The target is the hydrogenase maturation factor HypA from Shewanella, and the binder is a nanobody; residues are numbered sequentially along each chain.

Target sequence: MHEFSIVEALLEQCERLAREQGAIGVTQVKVQLGEVSGVEPSLLATAFDGFKLGSLCERAELELEIVPLTLACNDCGASGPAHNRSMICPQCQGINTRTLTGEELLLARLELELPGDTSPLSAN
Starting binder sequence: EVQLVESGGGLVQPGGSLRLSCTTSTSDLSNYLIGWYRQAPGKQRELVASIFGNGFEIYADSMKGRFTISRDNARNTVFLEMNNLTTEDTAVYYCNALRYSGTRIVGDYWGQGTQVTVSS

Here is the predicted structure of the unmutated complex.
């Protein structure tokens, strides 16, 4: 399933980066997901919750930031949000447009639990 | 090969804010993870935050969202905005750059550090 392969790759990347930083766990994973990426947010989140078990990400929370479709018009030069996810320019109604945002699938942020030494910060 | 110069440290009251700057000697940051570590007296050095050339951010969870890392590629500078500071944030803050070749770390560079002191 498409979302399963995405989650497997995402978790592999998160664990590698966490290990490079010496982390003992990942506590948050933020992903930017375009509304026209072709990825179903609820299925991605469900797959994440299942695949994270037994990994450094086991207690991680997935935060999905949905990025709306925005366009630039090659004819009139306008840019802005697409109406009803249409590829039609919102100003001149032309079809000669390009996507500025809305196709993303990006690891945007990671929060790590790091091993405490005898530091008071760990004892808080 | 890569030189890192920190600035922006100083004395601040509890609840205050500071912005640290790390200026790099390289203009091509695409393969670098650049970030901030801190070391308080008697403590080991700990990660605060790091940022990749593509904008991906890594934070230590212990900072509780009070710190924000960002970058200005035009000035070859990485910033750490620190808010709601407490006396427990008193430390020397070091800029670090890790150079990657693919997934492998091939360089590890440190600045000289900048002192942050939070005191009434």
């Amino acid at each position: 399933m498409h979302e399963f392969s995405i989650v497997e790759a995402l978790l592999e990347q998160c664990e590698r980066l966490a290990r490079e930083q010496g982390a003992i766990g990942v506590t948050q994973v933020k992903v930017q997901l375009g509304e026209v990426s072709g990825v179903e947010p609820s299925l991605l989140a469900t797959a994440f919750d299942g695949f994270k078990l037994g990994s450094l990400c086991e207690r991680a929370e997935l935060e999905l930031e949905i990025v709306p479709l925005t366009l630039a018009c090659n004819d009139c030069g306008a840019s802005g949000p697409a109406h009803n996810r249409s590829m039609i320019c919102p100003q001149c109604q032309g079809i000669n447009t390009r996507t500025l945002t809305g196709e993303e699938l990006l690891l945007a942020r990671l929060e790590l639990e790091l091993p405490g030494d005898t530091s008071p910060l760990s004892a808080n | 090969e890569v030189q890192l110069v920190e600035s922006g440290g100083g004395l601040v009251q509890p609840g205050g804010s500071l912005r640290l700057s790390c200026t790099t000697s390289t203009s091509d940051l695409s393969n670098y993870l650049i970030g901030w570590y801190r070391q308080a007296p008697g403590k080991q050095r700990e990660l605060v935050a790091s940022i990749f050339g593509n904008g991906f951010e890594i934070y230590a969870d212990s900072m509780k969202g009070r710190f924000t890392i960002s970058r200005d590629n035009a000035r070859n500078t990485v910033f750490l905005e620190m808010n709601n500071l407490t006396t427990e944030d008193t430390a020397v803050y070091y800029c670090n750059a890790l150079r990657y070749s693919g997934t492998r770390i091939v360089g590890d560079y440190w600045g000289q550090g900048t002192q942050v002191t939070v005191s009434s």

Every structure and every effect on binding described here is computed by a prediction model, a reasonable guess at best, and none has been measured.

### Mutant 1: E57I

E57 sits in CDR2 of the binder. Its backbone hydrogen-bonds with the backbone of A108 and L110, on a strand of the target. The replacement swaps a charged side chain for a greasy, branched one. What happens to binding?

Prediction: essentially no change, so the parent sequence stays as it is. The model places the binder differently on the target, and I57 now only comes near the target's T46. Because the whole pose moves, this result says little about what position 57 needs in the original arrangement.

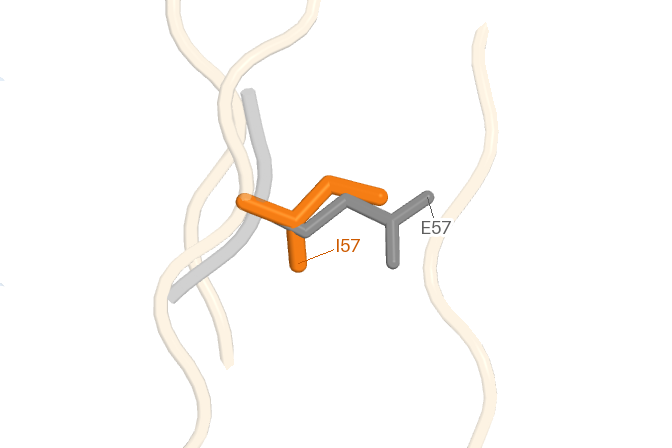
Close-up of E57I, with the old binder laid onto the new pose: the old side chain is gray and the new one orange, and no target residue (these are drawn in blue) is close enough to appear. Only one of the repeated predictions is pictured each time, with dashes for its possible hydrogen bonds; the text goes by what most predictions agree on, which may be fewer bonds.

### Mutant 2: F56L + D108S

F56, in CDR2, packs against the target's L17, on a helix, and L107, A108, R109 and L110, on the strand. D108, in CDR3, has no lasting contact with the target. One replacement trades an aromatic ring for a smaller aliphatic side chain; the other removes a negative charge. Do they help together?

Prediction: a large gain in affinity, and the pair becomes the new parent sequence. L56 still packs on L107, A108 and R109 but no longer on L17 or L110, while S108 touches nothing steadily. The contacts do not explain the gain, and since the replacements arrive together, neither can be given the credit.

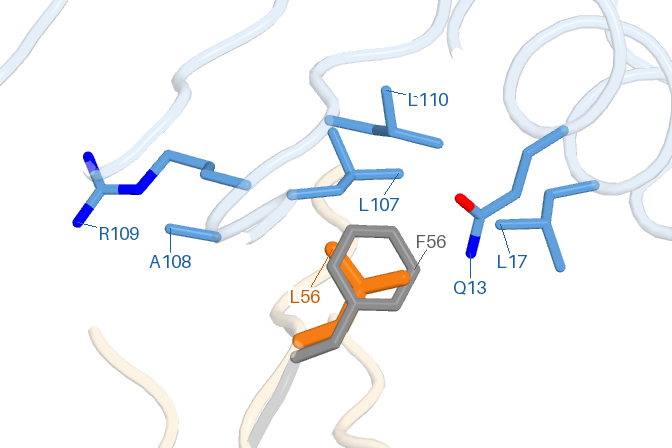
Close-up of F56L, with target residues Q13, L17, L107, A108, R109 and L110.

### Mutant 3: L56Y

The parent sequence now has L56 against L107, A108 and R109 of the target. This replacement brings back an aromatic ring, this time with a hydroxyl group. Does the site accept it?

Prediction: binding is strongly diminished, and L56 is kept. The model no longer settles on a reliable placement, so there are no new contacts to read. Tyrosine's extra size may be part of the problem, but F56 has a defined interface in the starting design, so bulk alone is not a full answer.

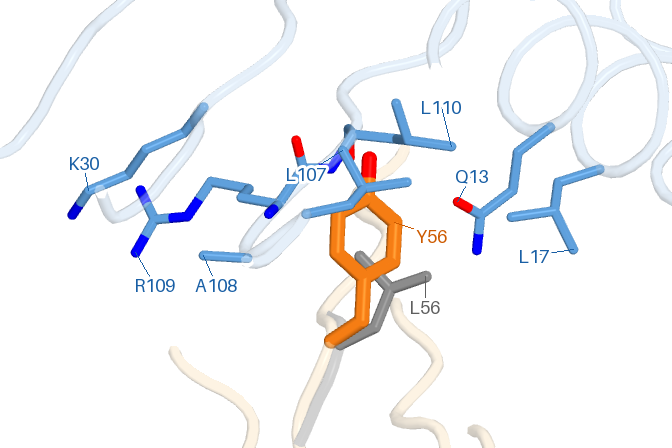
Close-up of L56Y, with the variant laid onto the earlier design's pose, near target residues Q13, L17, K30, L107, A108, R109 and L110.

### Mutant 4: L98F

L98 lies in CDR3 and comes close to the target's Q21 without really engaging it. Can a larger, aromatic side chain make more of this position?

Prediction: the modelled interaction gets much weaker, and the parent sequence is unchanged. F98 does gain a contact, packing against the target's P120, yet this does not pay off. The contacts alone do not show why; the larger ring may disturb its surroundings.

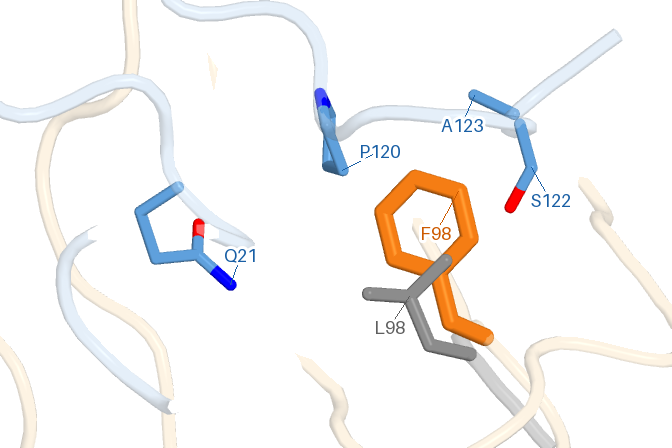
Close-up of L98F, with target residues Q21, P120, S122 and A123.

### Mutant 5: L98T

Here the same L98, still only near Q21, gives way to a smaller, more polar side chain. Is this better, worse or neutral?

Prediction: about equal to the parent sequence, which is retained. T98 merely grazes P120, while the binder's I105 now packs on that proline. Three contacts disappear: the hydrogen bonds from Y37 to Q21 and from Y100 to E20, and the packing of T103 on R16. Why these losses carry no predicted cost is not clear from the contacts.

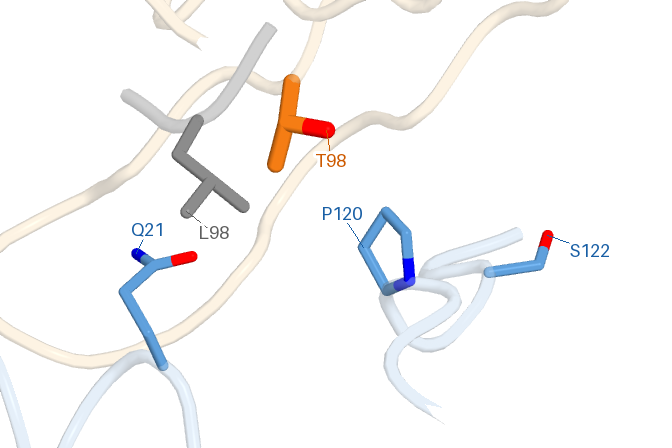
Close-up of L98T, with target residues Q21, P120 and S122.

### Mutant 6: L33K

L33, in CDR1, is another residue close to Q21 with little real contact. The target's acidic E20 is nearby. Does a positive charge on the binder help?

Prediction: no real difference, so L33 remains. K33 does form a salt bridge with E20, but T103 loses its packing on R16. The new charge pairing may simply be offset by that loss.

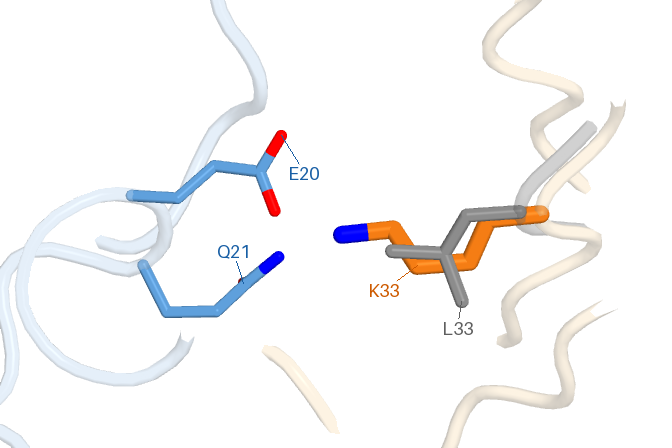
Close-up of L33K, with target residues E20 and Q21.

### Mutant 7: L56I

Leucine and isoleucine have the same atoms and similar greasiness; they differ in where the side chain branches. L56 packs on L107, A108 and R109. Is isoleucine an equivalent choice?

Prediction: far from it, with a large loss in affinity, and L56 stays. The model again finds no dependable pose. As size and polarity barely change, the likely reason is shape: isoleucine branches right next to the backbone, where leucine does not.

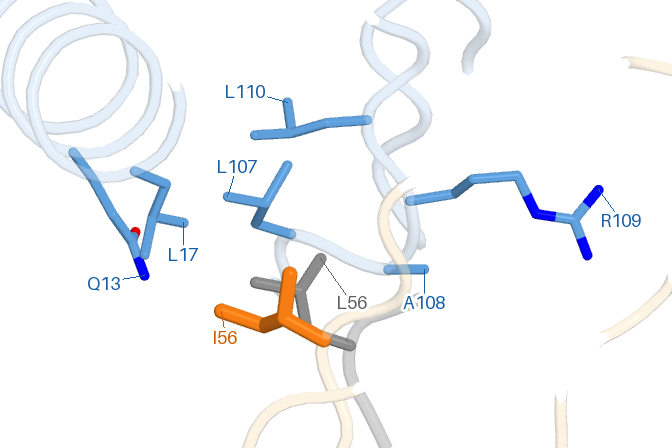
Close-up of L56I, with target residues Q13, L17, L107, A108, R109 and L110.

### Mutant 8: Y100N

Y100, in CDR3, both hydrogen-bonds to and packs on E20, a helix residue of the target. Asparagine can also hydrogen-bond, but it is smaller and has no ring. Is that enough?

Prediction: this replacement is expected to destabilize the complex, and Y100 is kept. N100 has no steady contact with the target, and Y37's hydrogen bond to Q21 and T103's packing on R16 vanish too. Asparagine is probably too small to replace what the tyrosine does here.

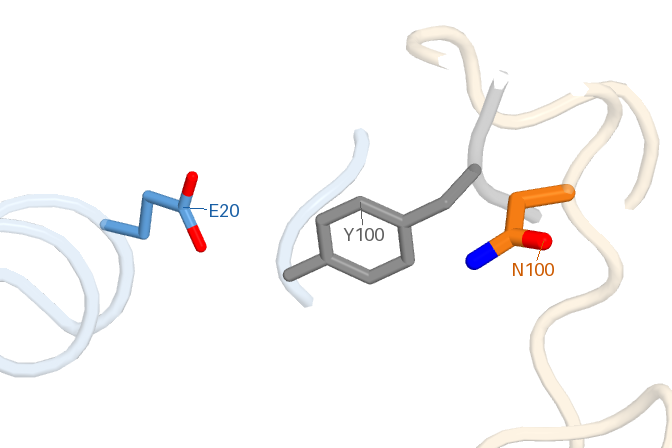
Close-up of Y100N, with target residue E20.

### Mutant 9: Y59M + T103Y

Y59, in CDR2, packs on the target's R109, and its backbone pairs with that of L110 and L112. T103, in CDR3, packs on R16. The first site loses an aromatic ring and the second gains one. What is the net effect?

Prediction: a severe drop in affinity, leaving the parent sequence in place. The binder shifts to a different pose, in which M59 only nears L43. Y103 packs on L11, E12, E15, F51 and S55 and hydrogen-bonds to E15. Many new contacts evidently do not guarantee a better prediction, and the pair does not reveal which replacement does the harm.

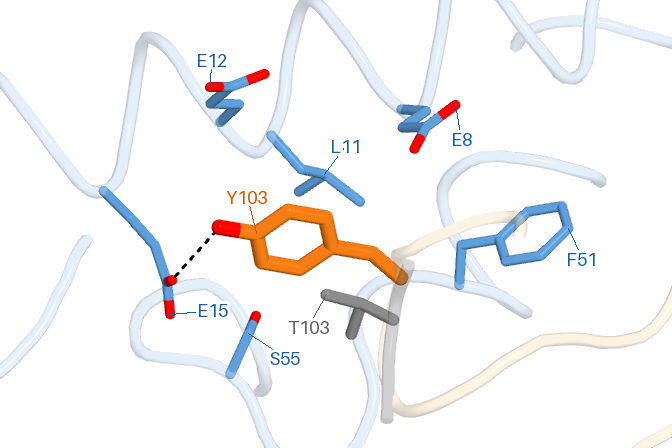
Close-up of T103Y, with the old binder laid onto the new pose, near target residues E8, L11, E12, E15, F51 and S55.

### Mutant 10: E57V + I58Q

In the parent sequence, E57 pairs through its backbone with A108 and L110 and forms a salt bridge with R109. Its neighbor I58 packs on L110 and L112. This mutant puts a greasy residue where the charge was and a polar one where the greasy residue was. Does the edge of CDR2 tolerate the exchange?

Prediction: binding is greatly weakened, and both original residues stay. No trustworthy pose emerges. Losing the charge opposite R109 and placing a polar group against leucines are both plausible causes, but their shares cannot be separated.

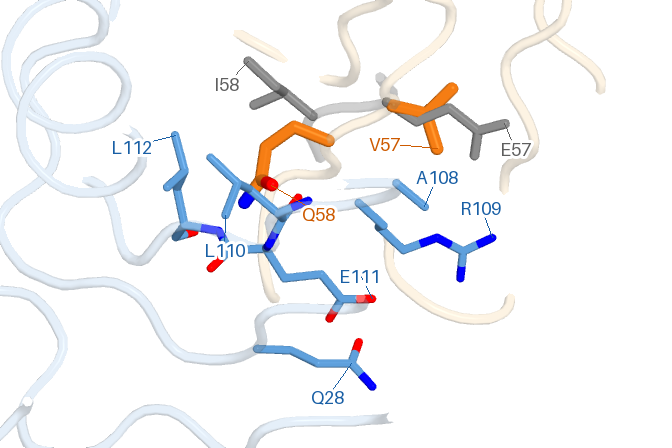
Close-up of E57V and I58Q, with the variant laid onto the earlier design's pose, near target residues Q28, A108, R109, L110, E111 and L112.

### Mutant 11: T103N

T103 packs on R16, a positively charged helix residue of the target. Asparagine is of similar size but carries an amide group. Does the replacement matter?

Prediction: affinity increases clearly, and N103 joins the parent sequence. N103 packs on R16 just as T103 does, so the listed contacts do not account for the gain. The polar amide may suit the charged arginine better.

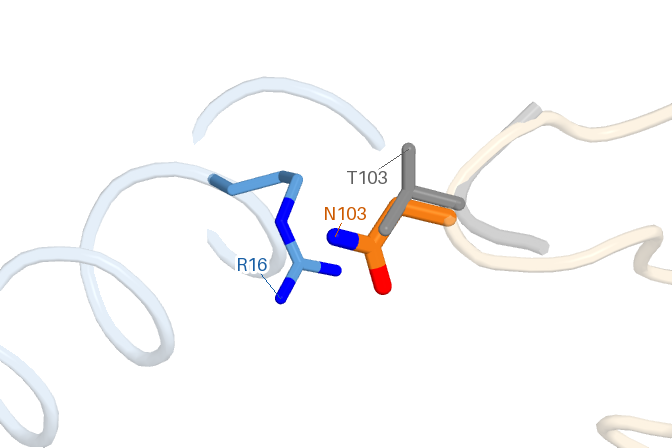
Close-up of T103N, with target residue R16.

### Mutant 12: Y59Q

Y59 packs on R109, and its backbone pairs with L110 and L112. Glutamine keeps some length and polarity but has no ring. Is the ring needed?

Prediction: the modelled interaction gets weaker, and Y59 is retained. Q59 keeps both backbone pairings but no longer packs on R109, although E57 now does. With the backbone bonds intact, the lost aromatic surface is the likeliest reason.

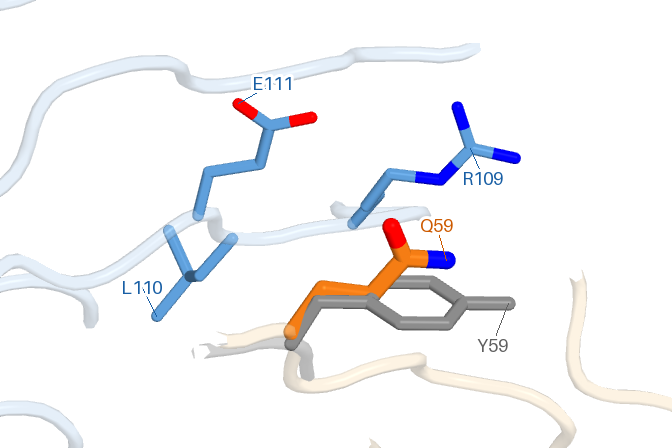
Close-up of Y59Q, with target residues R109, L110 and E111.

### Mutant 13: S108T

S108, in CDR3, has no steady contact with the target. Threonine adds one methyl group. Does it find anything to touch?

Prediction: binding is unaffected, and S108 remains. T108 has no lasting contact either, which fits a neutral result.

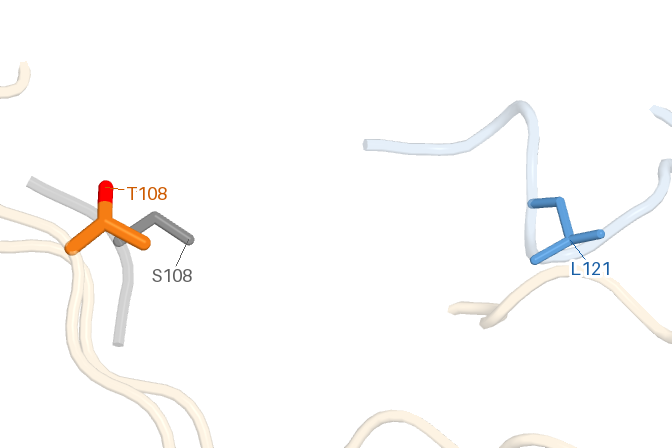
Close-up of S108T, with target residue L121.

### Mutant 14: Y59W

Position 59 again, where Y59 packs on R109 and pairs through its backbone with L110 and L112. This time the replacement is a larger aromatic. Does the added size fit?

Prediction: the replacement is expected to stabilize the complex, a clear gain, and W59 enters the parent sequence. All of Y59's contacts are kept, and the binder's K64 now packs on the target's E111. Tryptophan's broader ring system probably covers R109 better.

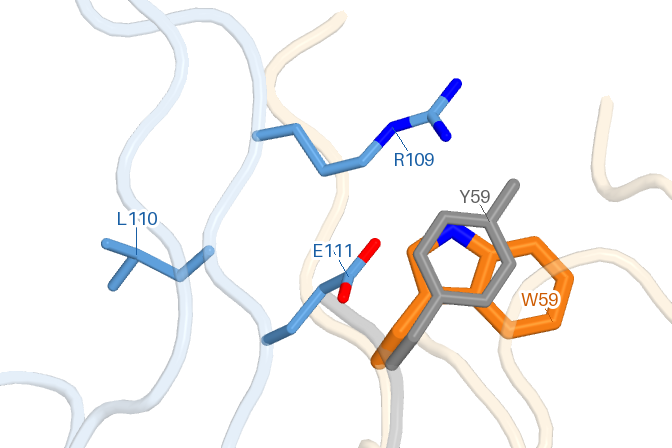
Close-up of Y59W, with target residues R109, L110 and E111.

### Mutant 15: L56R + Y100N

L56 packs on L107, A108 and R109, while Y100 packs on and hydrogen-bonds to E20. One replacement introduces a positive charge; the other repeats Y100N on the improved parent sequence. How do they fare together?

Prediction: a very large loss, so neither is adopted. The model offers no reliable pose. Y100N alone is already unfavorable in an earlier parent, and R56 would bring a positive charge close to R109, but L56R is never isolated.

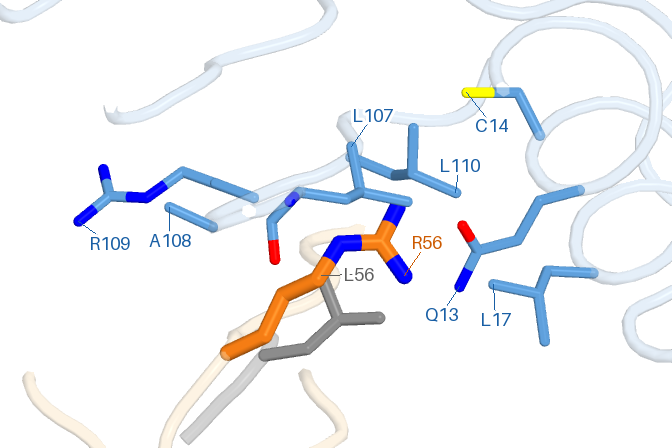
Close-up of L56R, with the variant laid onto the earlier design's pose, near target residues Q13, C14, L17, L107, A108, R109 and L110.

### Mutant 16: I58W + N103M

I58 packs on L17 and L112, and N103 packs on and hydrogen-bonds to R16. The mutant offers a much larger side chain at 58 and a greasy one at 103. Does either site welcome the change?

Prediction: binding is sharply diminished, and the parent sequence stands. The pose is again unreliable. Tryptophan may be too big for the space I58 fills, and methionine cannot replace asparagine's side-chain hydrogen bond, but the pair does not say which matters more.

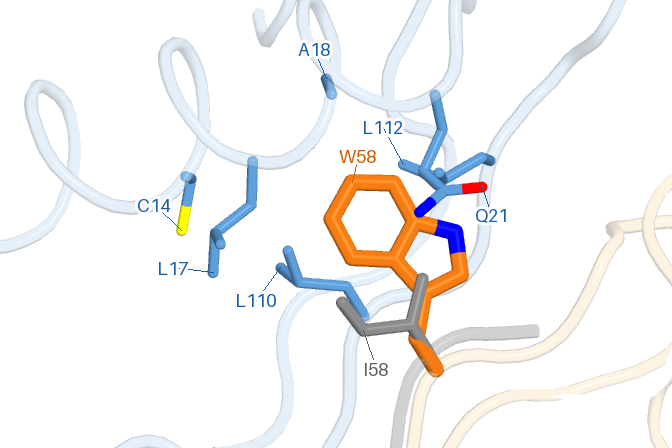
Close-up of I58W, with the variant laid onto the earlier design's pose, near target residues C14, L17, A18, Q21, L110 and L112.

### The best sequence and its lessons

The best design overall is mutant 14, which carries F56L, D108S, T103N and Y59W. Its predicted affinity is far above that of the starting design.

Final binder sequence: EVQLVESGGGLVQPGGSLRLSCTTSTSDLSNYLIGWYRQAPGKQRELVASIFGNGLEIWADSMKGRFTISRDNARNTVFLEMNNLTTEDTAVYYCNALRYSGNRIVGSYWGQGTQVTVSS

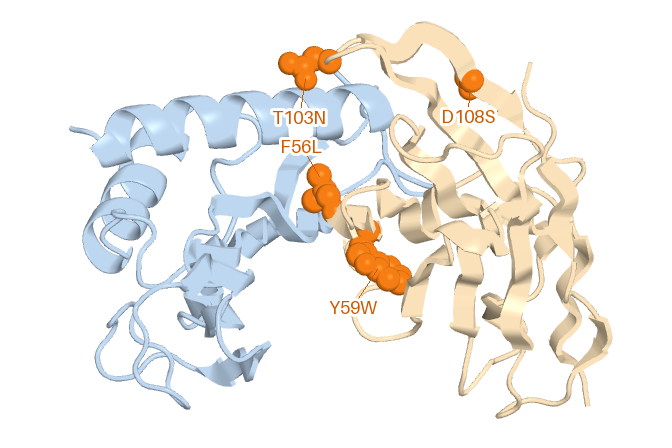
The whole final complex, with the target in pale blue, the binder in pale orange, and the side chains that differ from the start as orange spheres.

The predictions favor a binder whose CDR2 lies along the target strand from L107 to E113 while CDR3 reaches the helix carrying R16 and E20. Position 59 wants a large aromatic over R109: tryptophan does better than tyrosine, and tyrosine better than glutamine. Position 56 favors leucine; tyrosine and isoleucine both fare badly there, and arginine fails in a pair. Position 100 wants tyrosine against E20, and position 103 favors a small polar residue, asparagine over threonine, beside R16.

Positions 57 and 58 are best left as glutamic acid and isoleucine, though with less certainty, since their heaviest losses come in paired mutants. At 98, phenylalanine is worth avoiding, while threonine is neutral. Position 108 accepts serine or threonine equally; whether losing the original aspartic acid helps is unresolved. Above all, a new contact is not a gain in itself: F98, K33 and Y103 all make one without any predicted improvement.